# Editing a nanobody against a DUF86 domain-containing protein

An exposed valine, flanked by lysine and arginine side chains on a helix near the C-terminus, marked this site on the target, a DUF86 domain-containing protein from the DPANN group. Every structure and outcome below was a computational prediction, and nothing was measured in an assay.

Target: MRFYEVRMVKKDLPYIKHILDSIEKIQRVMKGVSYEQFNDNEDLRELVIRRIEVIGEATKNISDYLKNIYLNVEWKKIAGTRDVLIHAYFNVDNDTIWEIVRDNLPTLKKQILVIKRDLEK

Starting nanobody: QVQLVESGGGLVQSGDSLRLSCTASGRTSSIDIMGWYRQAPGKRRELVADILNPESIEYADSVKGRFTISRDNTKDTVYLQMNSLKPEDTAVYYCNAWSLKYNRDYWGKGTQVTVSS

Predicted structure:
Amino acid sequence: MRFYEVRMVKKDLPYIKHILDSIEKIQRVMKGVSYEQFNDNEDLRELVIRRIEVIGEATKNISDYLKNIYLNVEWKKIAGTRDVLIHAYFNVDNDTIWEIVRDNLPTLKKQILVIKRDLEK
Amino acid sequence: QVQLVESGGGLVQSGDSLRLSCTASGRTSSIDIMGWYRQAPGKRRELVADILNPESIEYADSVKGRFTISRDNTKDTVYLQMNSLKPEDTAVYYCNAWSLKYNRDYWGKGTQVTVSS
């Protein structure tokens, strides 16, 4: 029984690491960046949007088994971030992207770090 | 359900060192991340450092290279070694614990650190 559980969640580890790596890259490029600088720098915004898309795509690939263990993580909301990118492609909502980076990613990072620790035990 | 007790604060001169300690009690098995926040008068509470394990540590930019966080899981205790203290470090320092299971923070009552020039 536990052998199968370990095998299933071990397949999730690469996607968990992808999410963490993408969050860290966003935080690195946003370090010291003001709201005005963010709004004035299209290349920065496109880089951040791409990393958010990677987070959403990796989240879609995480098993339902793992998601059911960690019910406090808003998996569907995270995966649905890709739909925000479609709208940003035609009409960039800088405030929404800013809020994701400033308000949502720090909590997600903590959640992902704990999940990663648990999978590597 | 989790209680956090800080110790080690005080009044020191610029350039001095202090070591803060915080011990958790109660449902400590639910604690994932421990850390330190600080709040100066008229300012928002801000992260100073947190730790999940020795490989997962975060510091505020203002304290990097001067402060070191460490954790002893056998004692449910987190430490903050504060070196090269500056007047700007003056604040109430709060111990924090965070639980993924309950998706919530727990806070200590805080300990005053005052750095005179």

Residues were numbered sequentially along each chain, without an antibody numbering scheme. Each step edited the nanobody and was compared with the template, the best design up to that point.

Step 1. Leu100Arg and Asn103Arg changed CDR3. Leu100 had rested against the target's Tyr70, Gln111 and Val114, its backbone hydrogen-bonded to Asn72, while Asn103 had grazed Asn72 and Gln111. Predicted binding was greatly reduced. No reliable pose emerged, perhaps because two added positive charges suited neither the hydrophobic patch nor its basic surroundings.

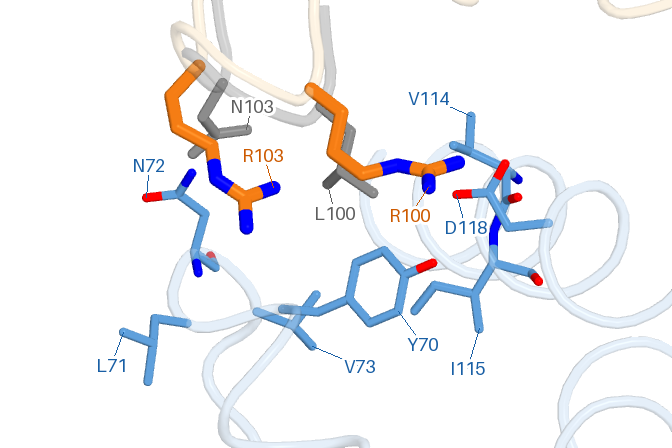
Leu100Arg and Asn103Arg near the target's Tyr70, Asn72 and Val114, with old side chains gray, new ones orange and target residues blue. Dashes in these pictures mark polar contacts in a single prediction; the text goes by what most predictions agree on, which may be fewer bonds.

Step 2. Ser56Met replaced a CDR2 residue that brushed the target's Leu113, and Leu100Ile altered the side chain against Tyr70, Gln111 and Val114. The pair was predicted to destabilize the complex severely. The binder could not be placed with confidence. Isoleucine branches closer to the backbone than leucine, so shape may have mattered, though Met56 could also have been responsible.

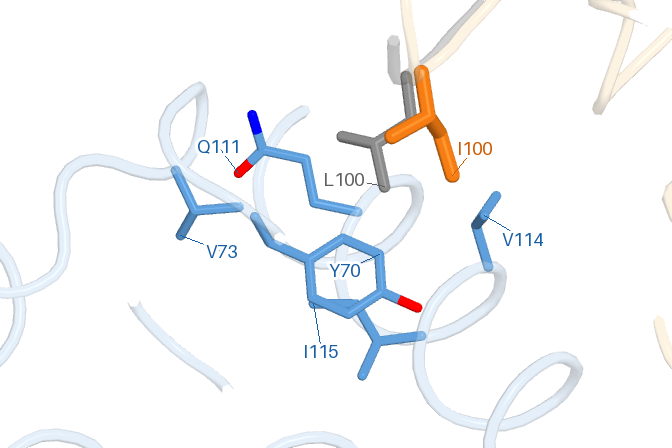
Leu100Ile beside the target's Tyr70, Gln111 and Val114.

Step 3. Leu100Val shortened the same CDR3 side chain, and Asp32Met removed a CDR1 residue that lay against the target's Val114 and formed a salt bridge with Arg117. Predicted binding was sharply reduced, leaving no dependable pose. A lost charge pair and a shorter reach toward the target's Tyr70 were both plausible causes.

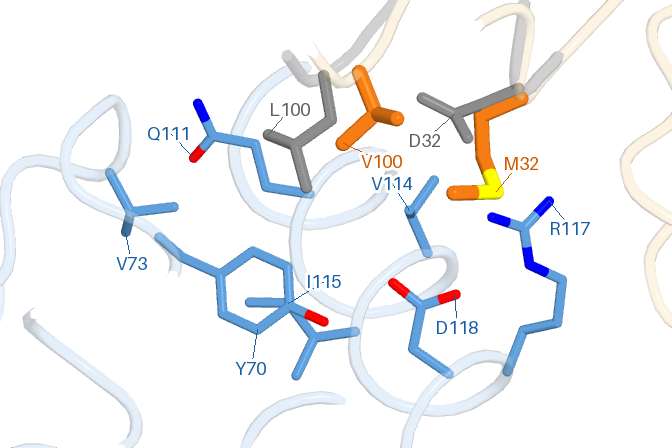
Leu100Val and Asp32Met with the target's Tyr70, Val114 and Arg117.

Step 4. Ile33Glu in CDR1 came with Leu52Trp in CDR2. Ile33 had contacted the target's Lys110 and Val114, and Leu52 had covered Leu113, Val114 and Arg117. A large destabilization was predicted, and the binding geometry became uncertain. A carboxylate beside the valine or a bulky ring against the helix could have disrupted the fit.

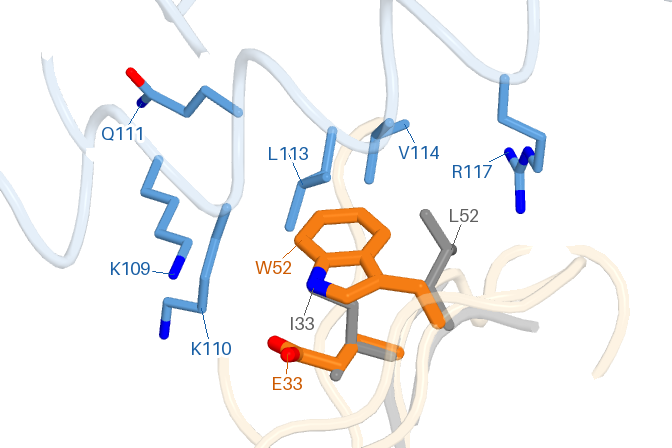
Leu52Trp and Ile33Glu near the target's Lys110, Leu113, Val114 and Arg117.

Step 5. Asp32Val and Leu52Asp effectively moved an acid from CDR1 to CDR2. Both original residues had touched the target's Val114 and Arg117. Predicted binding was much reduced, with no credible pose. Asp52 apparently could not stand in for the lost charge, possibly because it also faced the target's nonpolar Leu113.

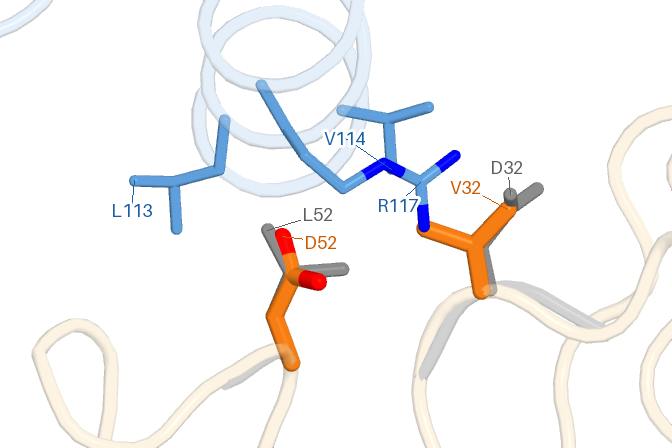
Leu52Asp and Asp32Val facing the target's Leu113, Val114 and Arg117.

Step 6. Ser56His changed the light contact with the target's Leu113, while Trp98Gly removed a CDR3 ring lying on Lys110 and Gln111. Together they were predicted to destabilize the complex greatly. No trustworthy arrangement was found. Glycine probably left the carbon stems of those target side chains uncovered and loosened the loop.

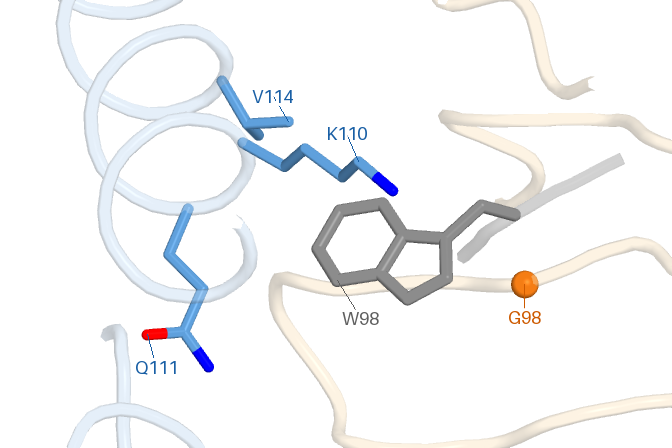
Trp98Gly next to the target's Lys110, Gln111 and Val114.

Step 7. Ile33Met and Leu52Lys replaced two hydrophobic residues that shared the target's Val114, the first also touching Lys110 and the second Leu113 and Arg117. Predicted binding was steeply reduced, and the pose was unresolved. Lysine seemed the likelier cause, since it would bring positive charge close to the target's Arg117.

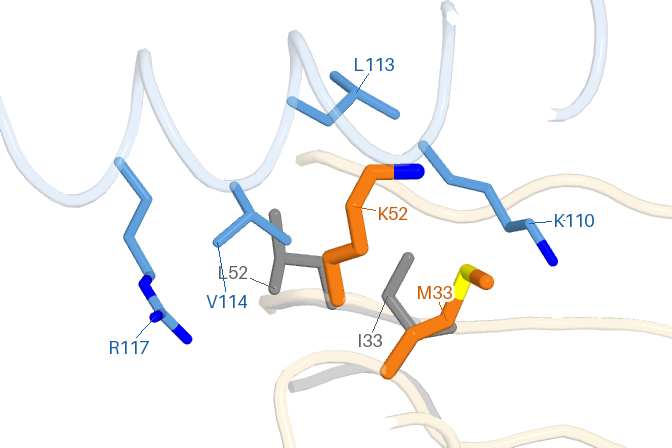
Leu52Lys and Ile33Met with the target's Lys110, Val114 and Arg117.

Step 8. Ile33Gln and Ser56Asp put polar groups where the template touched the target's Lys110 and Val114 and skimmed Leu113. The complex was predicted to be far less stable, and no convincing pose remained. Either group may have been a poor partner for the helix's nonpolar surface.

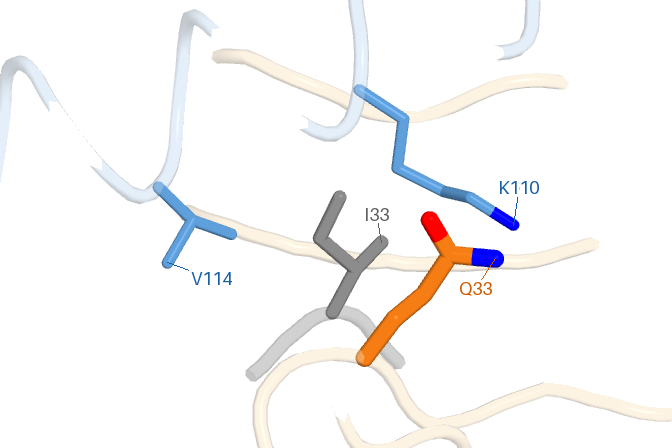
Ile33Gln beside the target's Lys110 and Val114.

Step 9. Leu52Tyr enlarged the residue over the target's Leu113, Val114 and Arg117, and Tyr102Arg replaced a CDR3 residue in faint contact with Asn72. Predicted binding was heavily reduced. Without a reliable pose, crowding at position 52 and added positive charge remained only possible explanations.

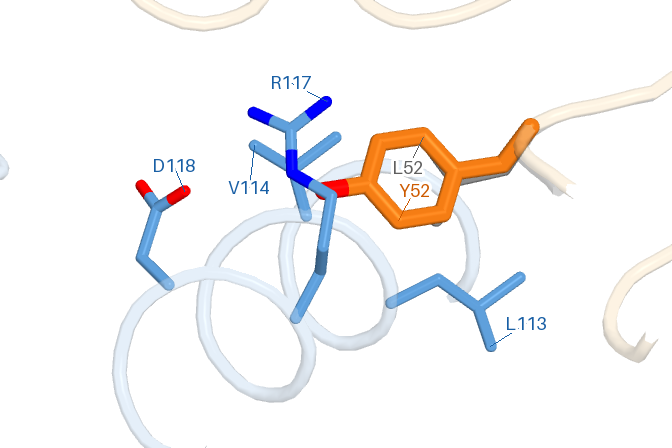
Leu52Tyr against the target's Leu113, Val114 and Arg117.

Step 10. Asn53Asp in CDR2 and Asp105Asn in CDR3 changed residues that only grazed the target's Arg117 and Lys110, respectively. Predicted binding was improved, and this variant became the template. Both new residues kept those marginal contacts, which did not explain the gain. An acid near the target's Arg117 may have helped at a distance, but neither edit was tested alone.

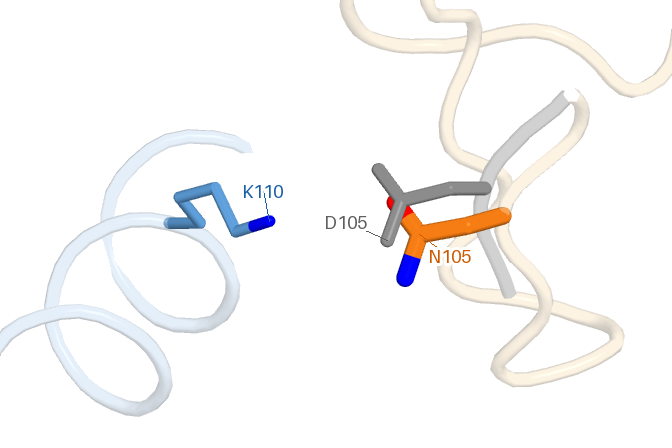
Asp105Asn near the target's Lys110.

Step 11. Asp32Met again removed the salt bridge to the target's Arg117, this time with Asn105Gln lengthening the residue at the edge of Lys110. The edits were predicted to destabilize the complex markedly, and no pose was dependable. Met32 had now failed with two different partners, which cast suspicion on it.

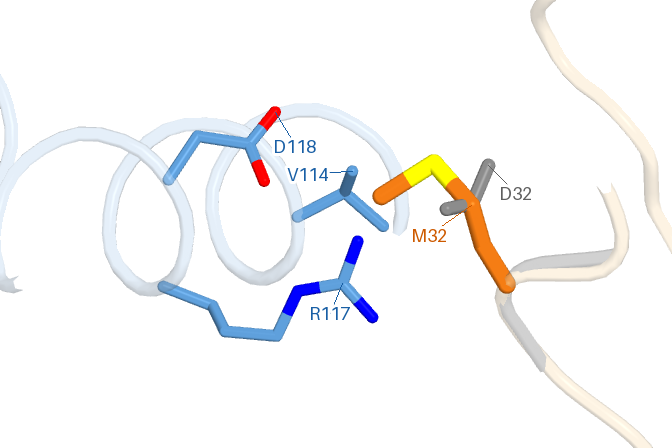
Asp32Met with the target's Val114 and Arg117.

Step 12. Asp32Leu replaced the acid on the target's Val114 and Arg117, and Asn103Gly removed a side chain that, in this template, leaned on Asn72. Predicted binding was again greatly reduced, and placement was uncertain. Leucine could not pair with arginine, and glycine may have made CDR3 too flexible.

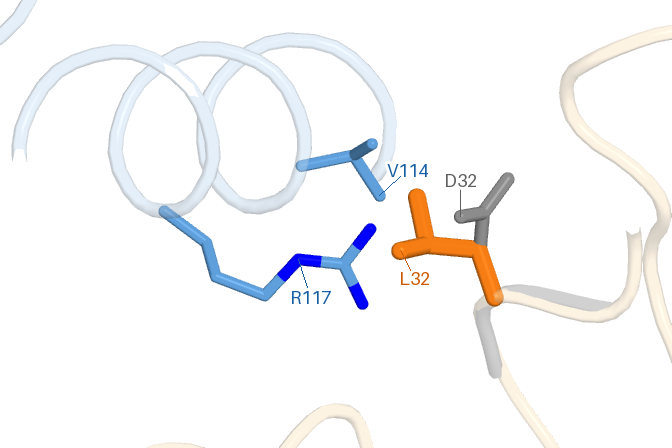
Asp32Leu beside the target's Val114 and Arg117.

Step 13. Asp32Ser took away the charge facing the target's Arg117, while Leu100Lys added one at the contact with Tyr70, Gln111 and Val114. A severe destabilization was predicted, without a credible pose. Serine was perhaps too short to reach the arginine, and lysine too costly to bury.

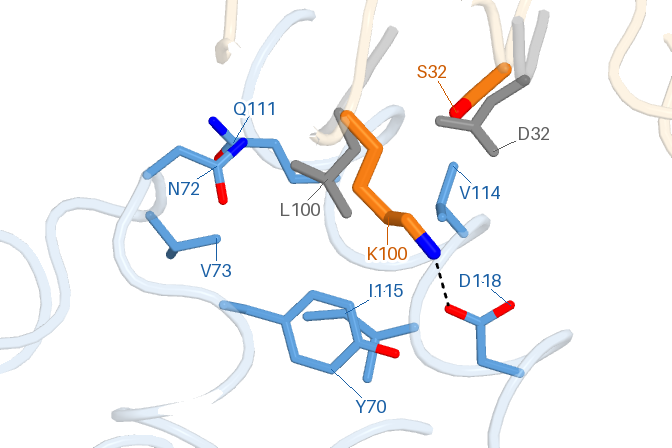
Leu100Lys and Asp32Ser near the target's Tyr70, Asn72 and Val114.

Step 14. Leu52Met changed the residue on the target's Leu113, Val114 and Arg117, and Tyr102His the one brushing Asn72. Predicted binding was reduced by a wide margin. Both new residues kept the old contacts, but the binder's Ile33 lost the target's Val114, and framework Asp61 settled against the target's Lys31. These small shifts hardly explained so large a loss.

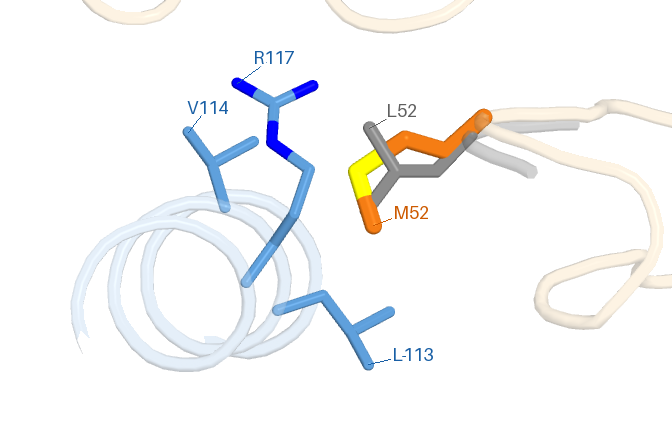
Leu52Met facing the target's Leu113, Val114 and Arg117.

Step 15. Asp32Gln and Leu100Gln placed amides at the salt bridge to the target's Arg117 and at the patch around Tyr70. They were predicted to destabilize the complex strongly. Gln32 kept the target's Val114 and hydrogen-bonded to Arg117, while Gln100 kept its contacts except Tyr70. The binder's Lys101 and Asn103 lost hold of the target's Asn72, although its Asn96 gained a hydrogen bond to Lys110. Weaker CDR3 anchoring and the missing charge probably outweighed the new bonds.

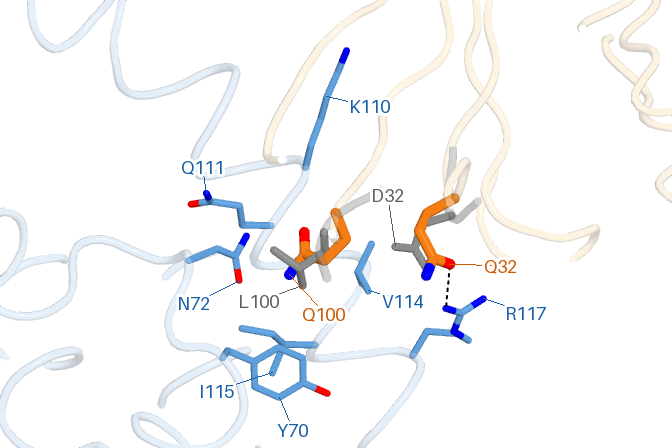
Leu100Gln and Asp32Gln with the target's Tyr70, Asn72, Val114 and Arg117.

Step 16. Ile33Met altered the contact with the target's Lys110 and Val114, and Ser56Gln the slight one with Leu113. Predicted binding was essentially unchanged, so the template stayed. Met33 kept the target's Lys110 but left Val114, Gln56 grazed Leu113 and Lys116, and the binder's Leu100 lost its backbone bond to Asn72. Methionine thus seemed tolerable, pointing further toward Lys52 as the problem in step 7.

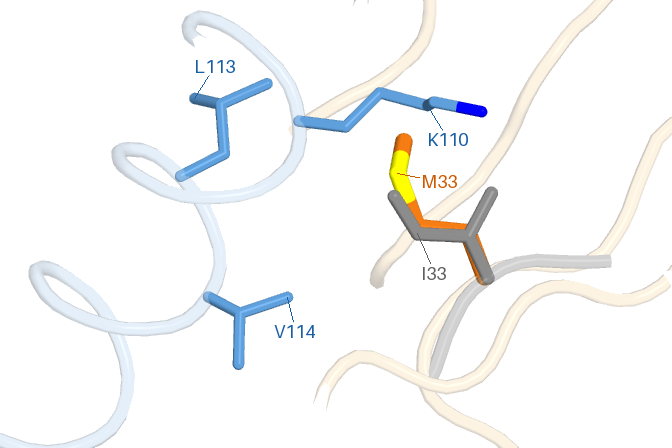
Ile33Met near the target's Lys110, Leu113 and Val114.

Step 17. Pro54Asn changed a CDR2 residue with no lasting target contact, and Trp98Phe shrank the ring on the target's Lys110 and Gln111. Predicted binding was greatly improved, and both edits were kept. Phe98 retained both contacts, Asn54 made no steady ones, and the binder's Tyr37 and Asn96 gained hydrogen bonds to the target's Lys110. The binder's Leu52 left Leu113 and Val114, its Leu100 lost the backbone bond to Asn72, and its Arg44 approached the target's like-charged Arg102. The smaller ring may have made room around the lysine, though a change in CDR2 conformation could have contributed.

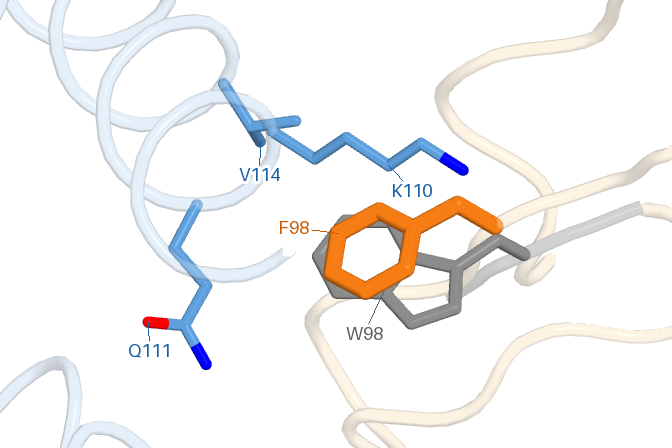
Trp98Phe against the target's Lys110, Gln111 and Val114.

The step 17 design was the best overall, with a confidently modelled interface and predicted binding far better than at the start. It carried Asn53Asp, Pro54Asn, Trp98Phe and Asp105Asn.

Final nanobody: QVQLVESGGGLVQSGDSLRLSCTASGRTSSIDIMGWYRQAPGKRRELVADILDNESIEYADSVKGRFTISRDNTKDTVYLQMNSLKPEDTAVYYCNAFSLKYNRNYWGKGTQVTVSS

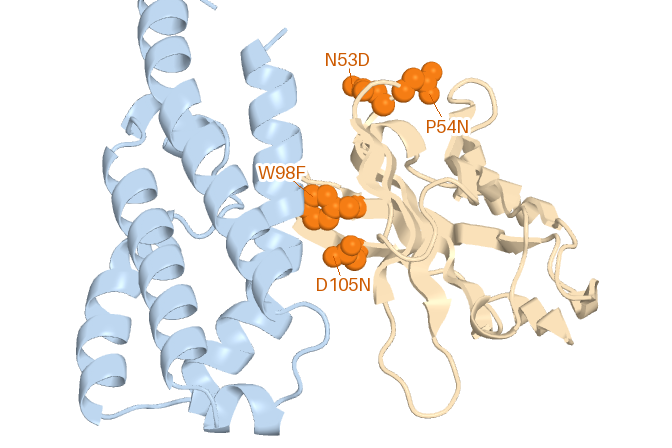
The whole final complex, with the target pale blue, the binder pale orange and side chains differing from the start as orange spheres.

The predictions favored a binder that covered the target's Val114 and surrounded its Lys110. Binder position 100 favored leucine against the target's Tyr70, Gln111 and Val114, and position 33 a nonpolar side chain. Position 98 suited an aromatic ring, with phenylalanine in the best design, while Tyr37, Asn96 and Asn105 hydrogen-bonded to the target's Lys110. Near the target's Arg117, leucine was favored at 52 and aspartate at 32, although that salt bridge was absent from the final model. At the edges, the binder's Lys101 and Asn103 held the target's Asn72, and Glu58 and Asp61 paired with Lys109 and Lys31.

Because edits always came in pairs, individual preferences remained inferences. The predictions argued against replacing the binder's Asp32, Leu52 or Leu100, even conservatively, and against polar groups at 33, glycine at 98 or 103, and added lysine or arginine facing this basic site.